# Reading an antibody interface with a Streptomyces ABM domain

The target is an ABM domain-containing protein from Streptomyces, and the sequence used here may represent just one domain of it.

Target sequence: MPLPETNDAGRGSVMFVNRFTLSGSAEDFEAAFAGTAEFLCRRPGFRWHTLLVPAETGHRAAGTRPQYVNVAVWDDEASFRAALAHPNFPAHAAALRALSTSEPALYRHRQVRVAPDVPAPSGPGGWSV

The site combines a helical surface, running from E77 to R97, with strand residues F16, P104, A105 and L106 and loop residues P87 and R108. Much of it is nonpolar, with charges at E77, R81, R97 and R108.

The binder is an antibody Fv with these starting sequences: VH: QVQLQESGPGLVKPSETLSLTCTVSGFLSILDSYHWVRQAPGKGLEWLGVIYVDGSTVYNTPFTSRLTISVDTSKNQFSLKLSSVTAADTAVYYCARTEYSYFDHWGQGTLVTVSS VL: EIVLTQSPDFQSVTPKEKVTITCRASQSVEKIFHWYQQKPDQSPKLLIKHATTLESGIPSRFSGSGSGTDFTLTINSLEAEDAATYYCQQSKSQLLTFGQGTKLEIK

The two are predicted to dock like this:
Amino acid sequence: MPLPETNDAGRGSVMFVNRFTLSGSAEDFEAAFAGTAEFLCRRPGFRWHTLLVPAETGHRAAGTRPQYVNVAVWDDEASFRAALAHPNFPAHAAALRALSTSEPALYRHRQVRVAPDVPAPSGPGGWSV
Amino acid sequence: QVQLQESGPGLVKPSETLSLTCTVSGFLSILDSYHWVRQAPGKGLEWLGVIYVDGSTVYNTPFTSRLTISVDTSKNQFSLKLSSVTAADTAVYYCARTEYSYFDHWGQGTLVTVSS
Amino acid sequence: EIVLTQSPDFQSVTPKEKVTITCRASQSVEKIFHWYQQKPDQSPKLLIKHATTLESGIPSRFSGSGSGTDFTLTINSLEAEDAATYYCQQSKSQLLTFGQGTKLEIK
């Protein structure tokens, strides 16, 4: 069953969501992730990303490894795929794989809402898409 | 460890539709792309097109009117349909995968002969 | 379309010799460029990824060089098992292309 068309704000862009379960230290992971993010943010078609942790520490069972989620928005799937094809990307992927396992997924926007009176976030792309 | 296997009829009559399926052991990864490549007897490799798990495709220019690639994630399969075939479409057909930009896994190939 | 032109089309070589195969792209593919080996009745096998990086399990006598439009595959001290057809391939464009192939035979 085909989905309805996305609204204009979400048309064309894709959202990459990757969940990481750490096997190494959070400090080492965040350092490696920062290097990967700096590389990716310079690729054509990158819009923005955010690296997330659970907001409430009480939801984490004792003894579980920390989990991170990266959310990144790209102009289109072609731009995302081109970034993965870059010759320097495999080294960044390997650095993260040394410290974690991951569950990547790619999504298309279905609906995008921004509060009418809230300024767009600073930086490339903002919340428009 | 990913393995790919082509299946389908080895003989197709001219003007009919060539139909092949590639079965992927394991799961179809959103990060990878899945391709069809063919090789006519004694000739080089010819890229036909690609599909991603979300169903998006890119077809090589000469094939845009005749080629359909599709994916069935519930069966871990992607497939090829090439319509209006002629003897020029006789080839070994490979399914293949890329992780980044290079083909790291190939099926063993299946010969399809177009003949009356 | 990015056309890849290999040279030579065919070469007869003696074991232990150094073999050089070239591939020229009609426009820059940067290093999004790869080499494959195909033995008779077999599927292609990845040799070199991103122009210069040797794939795991490939003998060190194989090497690649180049960037942009001009690329070279080198086999130092050829072995009998290296008799095969070699293909270059680019993924800079969404329309992927292969070179026409270079067949090496042992004499």

Antibody residues carry a VH or VL label, and unlabelled residues belong to the target. Numbering is sequential along each chain and follows no antibody scheme. All structures are predictions, and every shift in binding is a model's assessment of them, not a measurement. Each mutant is built on and compared with the baseline, the best design so far.

## VH Y100→L and VH S101→I

This pair of CDR-H3 changes ranks lower than the starting design. In the baseline, VH Y100 lies against F89 and P90 and hydrogen-bonds to R97, while VH S101 touches A85. The mutant cannot be placed reliably on the target. Leucine lacks the ring and hydroxyl, and isoleucine adds bulk beside A85, so either could be responsible. Neither is kept.

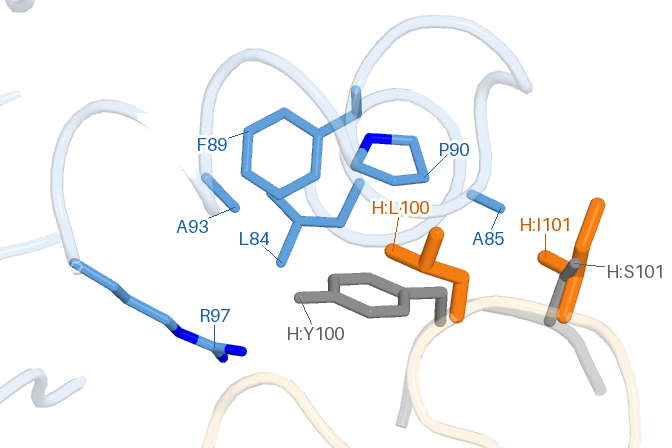
VH Y100→L and VH S101→I near target A85, F89, P90 and R97, with old side chains gray, new ones orange and target residues blue. Dashes in these pictures mark polar contacts in a single prediction; a bond that most other predictions lack is treated as absent in the text.

## VH Y52→W and VL Q94→Y

With these two changes, the Fv is less likely to bind, by the model. VH Y52 in CDR-H2 rests on R81, and VL Q94 in CDR-L3 only grazes A78. Both replacements are larger, so crowding is plausible, but the mutant's position is too uncertain to locate any clash. The baseline stands.

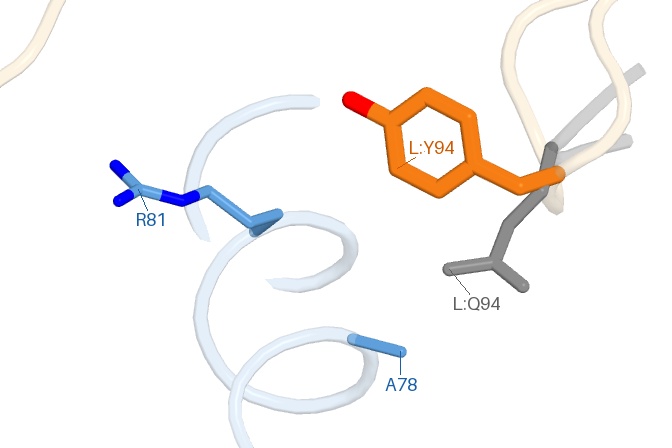
VL Q94→Y beside target A78 and R81.

## VH I30→V

Trimming this CDR-H1 residue to valine gives a mutant that ranks higher. Like isoleucine, valine makes a backbone hydrogen bond to R81 and sits against P104 and A105, but it also meets L106. Elsewhere, VH Y100 gains contact with A93. The smaller branched side chain may let the antibody settle more closely. This becomes the baseline.

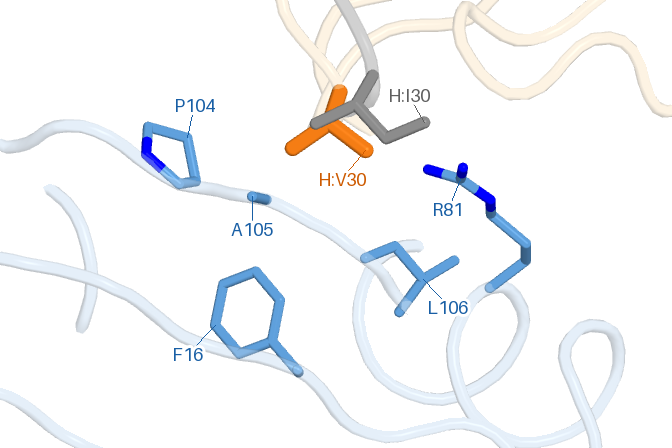
VH I30→V with target R81, P104, A105 and L106.

## VH E99→D

Aspartate at this CDR-H3 position ranks far lower and is dropped. VH E99 forms a salt bridge with R97, whereas the mutant has no dependable bound arrangement. The charge is conserved, but pulling it one carbon closer to the backbone could disturb the loop as well as shorten its reach. The contacts cannot separate those effects.

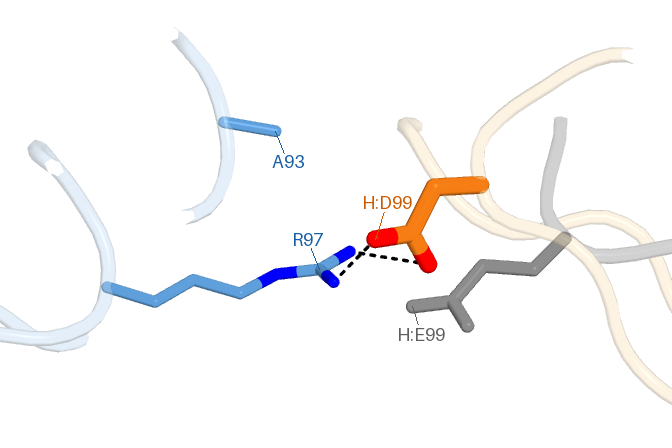
VH E99→D near target A93 and R97.

## VH S56→G

Glycine here leaves the ranking essentially unchanged. VH S56 in CDR-H2 hydrogen-bonds to E77, and glycine makes no persistent target contact. That bond seems to be worth little overall, perhaps because water can replace it. The baseline retains serine.

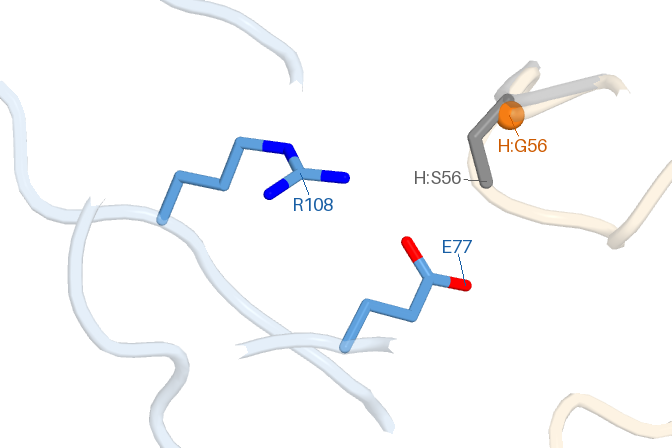
VH S56→G with target E77 and R108.

## VH S56→Q and VH Y100→V

By the model, this double mutant is far less likely to bind. In the baseline, VH S56 bonds to E77, and VH Y100 spans F89, P90 and A93 while bonding to R97. No trustworthy complex emerges for the mutant. Valine is probably too short to cover the tyrosine's patch, although the longer glutamine may also contribute. Both are discarded.

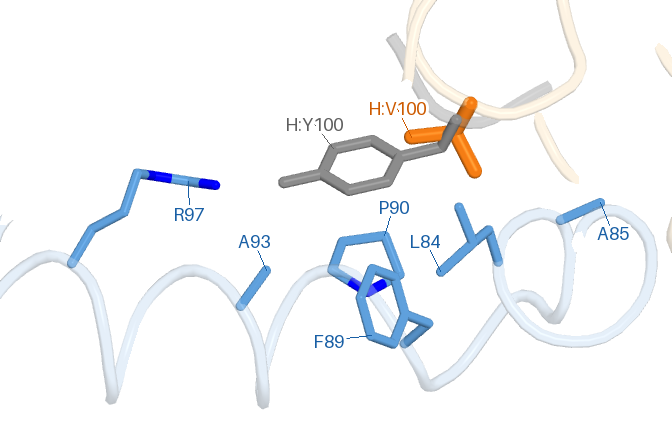
VH Y100→V among target F89, P90, A93 and R97.

## VH Y52→H

Histidine in place of this tyrosine ranks higher. Both rings lie against R81, so the contacts do not explain the gain. A smaller ring may simply fit more easily, which would agree with the lower rank of the mutant containing tryptophan. VH H52 joins VH V30 in the baseline.

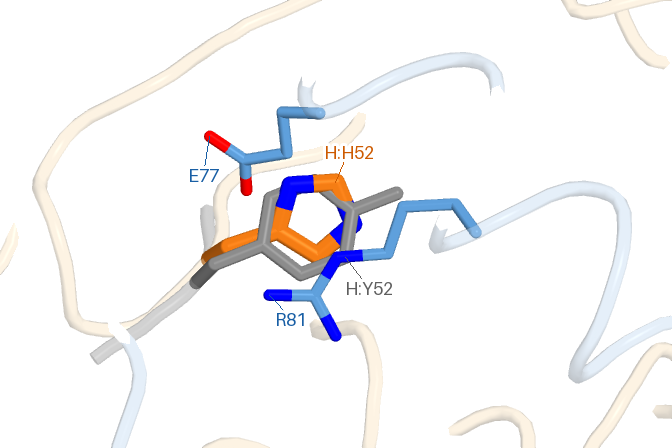
VH Y52→H beside target E77 and R81.

## VH L31→K and VH Y100→E

The mutant carrying these two new charges ranks far lower. VH L31 normally nestles against F16 and P104, and VH Y100 covers F89, P90 and A93. The mutant's placement is unresolved. Burying charge on either nonpolar patch should be costly, even with R97 near the glutamate, but the blame cannot be divided. Neither change goes forward.

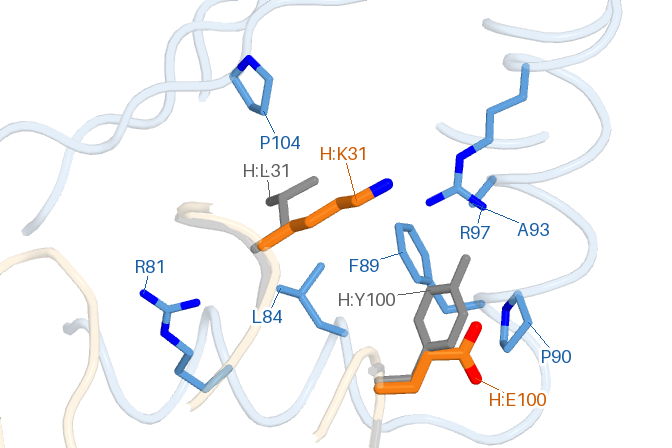
VH L31→K and VH Y100→E, overlaid on the baseline pose, near target L84, F89, P90, R97 and P104.

## VH S101→P

Proline makes the Fv much less likely to bind, by the model. Serine touches A85, while the mutant gives no reliable contacts to compare. Proline restricts the backbone and removes its amide hydrogen, which could distort CDR-H3 right beside VH Y100. Serine stays.

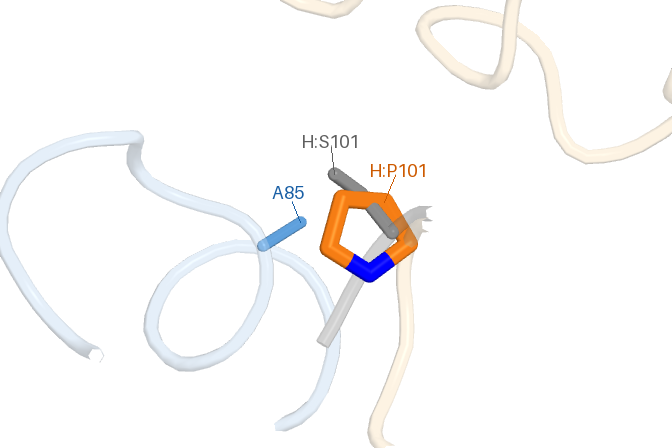
VH S101→P next to target A85.

## VH D54→S and VH E99→D

Together these changes rank lower, and the baseline holds. VH D54 forms a salt bridge with R108 but sits close to the like-charged E77. Serine trades both interactions for a hydrogen bond to E77. VH H52 also gains contact with E77 and a hydrogen bond to R81, and VL Q94 settles against A78.

VH D99, however, loses the R97 salt bridge and finds no lasting partner. Since that change ranks far lower alone, it probably outweighs any benefit in CDR-H2.

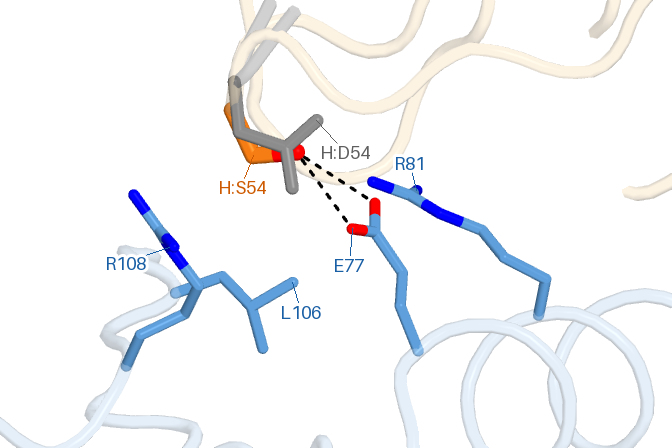
VH D54→S with target E77, R81, L106 and R108.

## VH D54→T and VH T98→L

This combination is more likely to bind, by the model, and becomes the baseline. Threonine gives up the R108 salt bridge but both touches and hydrogen-bonds to E77, plausibly relieving repulsion between two acids. VH position 98 has no consistent target contact before or after, so any effect there is probably indirect. Neither change can be credited alone.

VH E99 also loses its salt bridge with R97. That bridge therefore looks dispensable here, suggesting that the penalty for VH D99 involves more than lost reach.

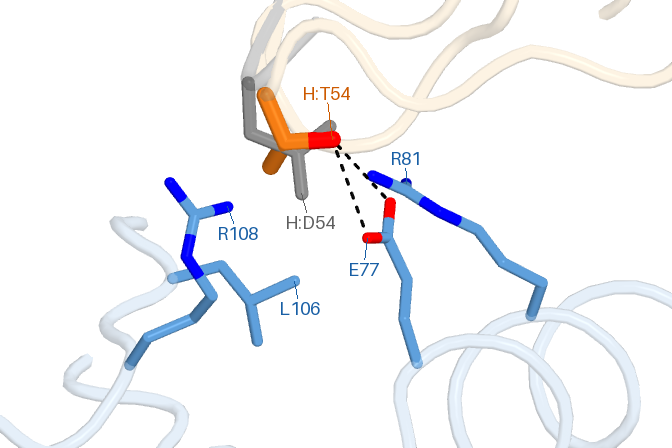
VH D54→T with target E77, R81, L106 and R108.

## VH Y100→I and VL H50→M

Replacing both rings yields a mutant that ranks far lower. In the baseline, VH Y100 engages F89, P90, A93 and R97, while VL H50 in CDR-L2 leans on P87 and P90. The model finds no convincing placement afterward. Flat rings often stack well on proline, and either aliphatic replacement could spoil that fit. Both rings are retained.

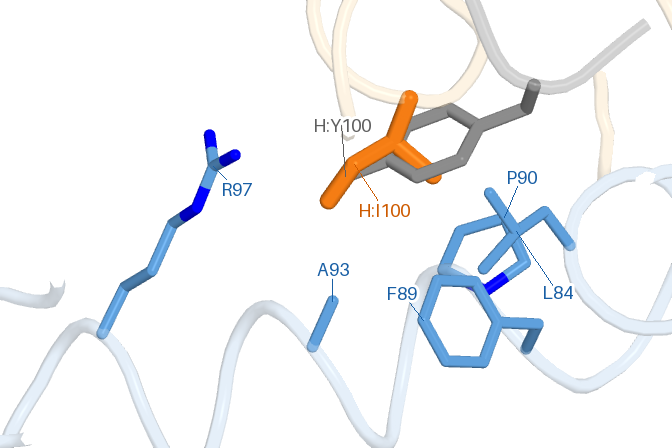
VH Y100→I near target F89, P90, A93 and R97.

## VH L31→W

With tryptophan here, binding is far less likely, by the model. Leucine fits among F16, L84 and P104 in the baseline, but the mutant's binding geometry is uncertain. Tryptophan is also hydrophobic, so the likely problem is a large, rigid ring in a space suited to leucine. The change is dropped.

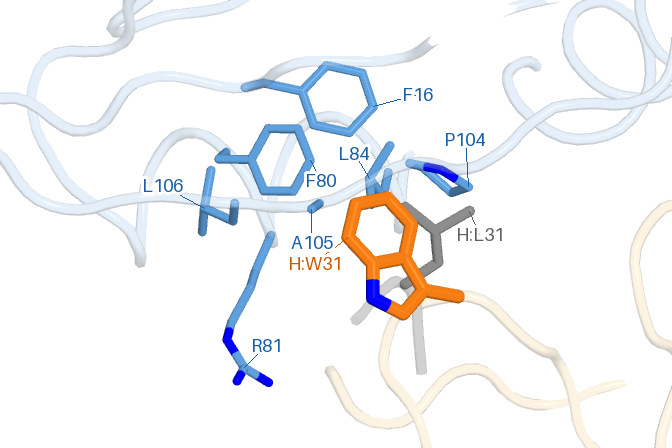
VH L31→W among target F16, F80, L84 and P104.

## VH S56→H

This histidine mutant ranks lower and is not kept. The ring rests against E77 in place of serine's hydrogen bond, and VH T54 gains contact with L106. Glycine loses the same bond without penalty on an earlier baseline, so added bulk is the more likely cause.

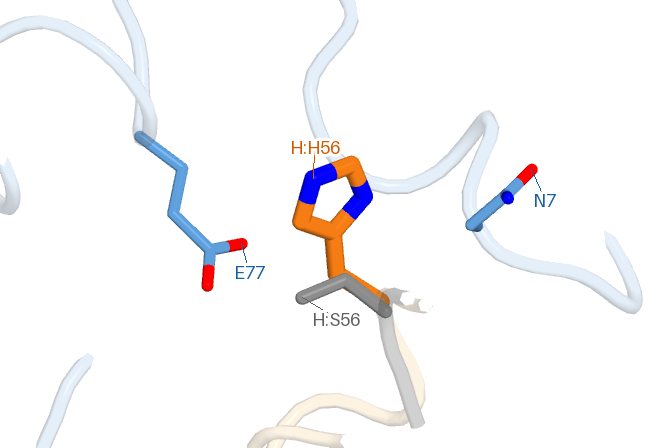
VH S56→H near target N7 and E77.

## VH Y100→D

Changing this tyrosine alone to aspartate ranks far lower, leaving the baseline in place. The ring's contacts with F89, P90 and A93 and the bond to R97 give way to a poorly defined complex. An acid might in principle pair with R97, but a short, charged side chain seems a poor substitute over this nonpolar surface.

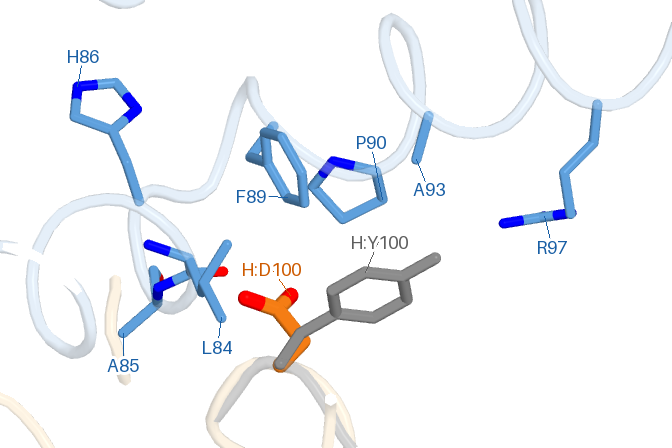
VH Y100→D, overlaid on the baseline pose, with target F89, P90, A93 and R97.

## VH I30→V, Y52→H, D54→T and T98→L together

The best design carries these four VH changes and ranks far higher than the start. Its predicted interface is moderately confident.

Final sequences: VH: QVQLQESGPGLVKPSETLSLTCTVSGFLSVLDSYHWVRQAPGKGLEWLGVIHVTGSTVYNTPFTSRLTISVDTSKNQFSLKLSSVTAADTAVYYCARLEYSYFDHWGQGTLVTVSS VL: EIVLTQSPDFQSVTPKEKVTITCRASQSVEKIFHWYQQKPDQSPKLLIKHATTLESGIPSRFSGSGSGTDFTLTINSLEAEDAATYYCQQSKSQLLTFGQGTKLEIK

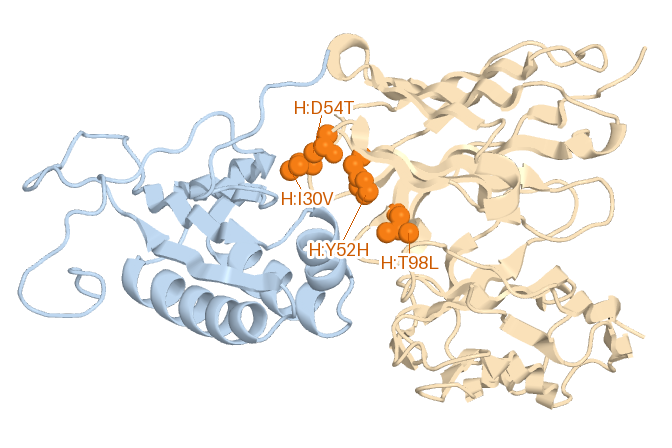
The whole final complex, with the target pale blue, the binder pale orange and side chains that differ from the start as orange spheres.

## What this target wants

The predictions favor close coverage of two nonpolar patches. One takes modest aliphatic side chains: VH V30 on P104, A105 and L106, and VH L31 among F16, L84 and P104. The other takes VH Y100, lying across F89, P90 and A93 and bonding to R97. Every mutant lacking that tyrosine ranks lower, although only aspartate is tested alone. Alongside it, VH S101 meets A85, and VL K31, VL I32 and VL H50 gather around P87.

In CDR-H2, the model prefers compact polar residues: VH H52 against R81, serine or glycine at VH 56, and neutral VH T54 beside E77, the last supported only together with VH L98. Glutamate is favored over aspartate at VH 99, even though the best design lacks its salt bridge.

The predictions argue against charge on the nonpolar patches, extra bulk at VH 31 or VH 56, and proline at VH 101.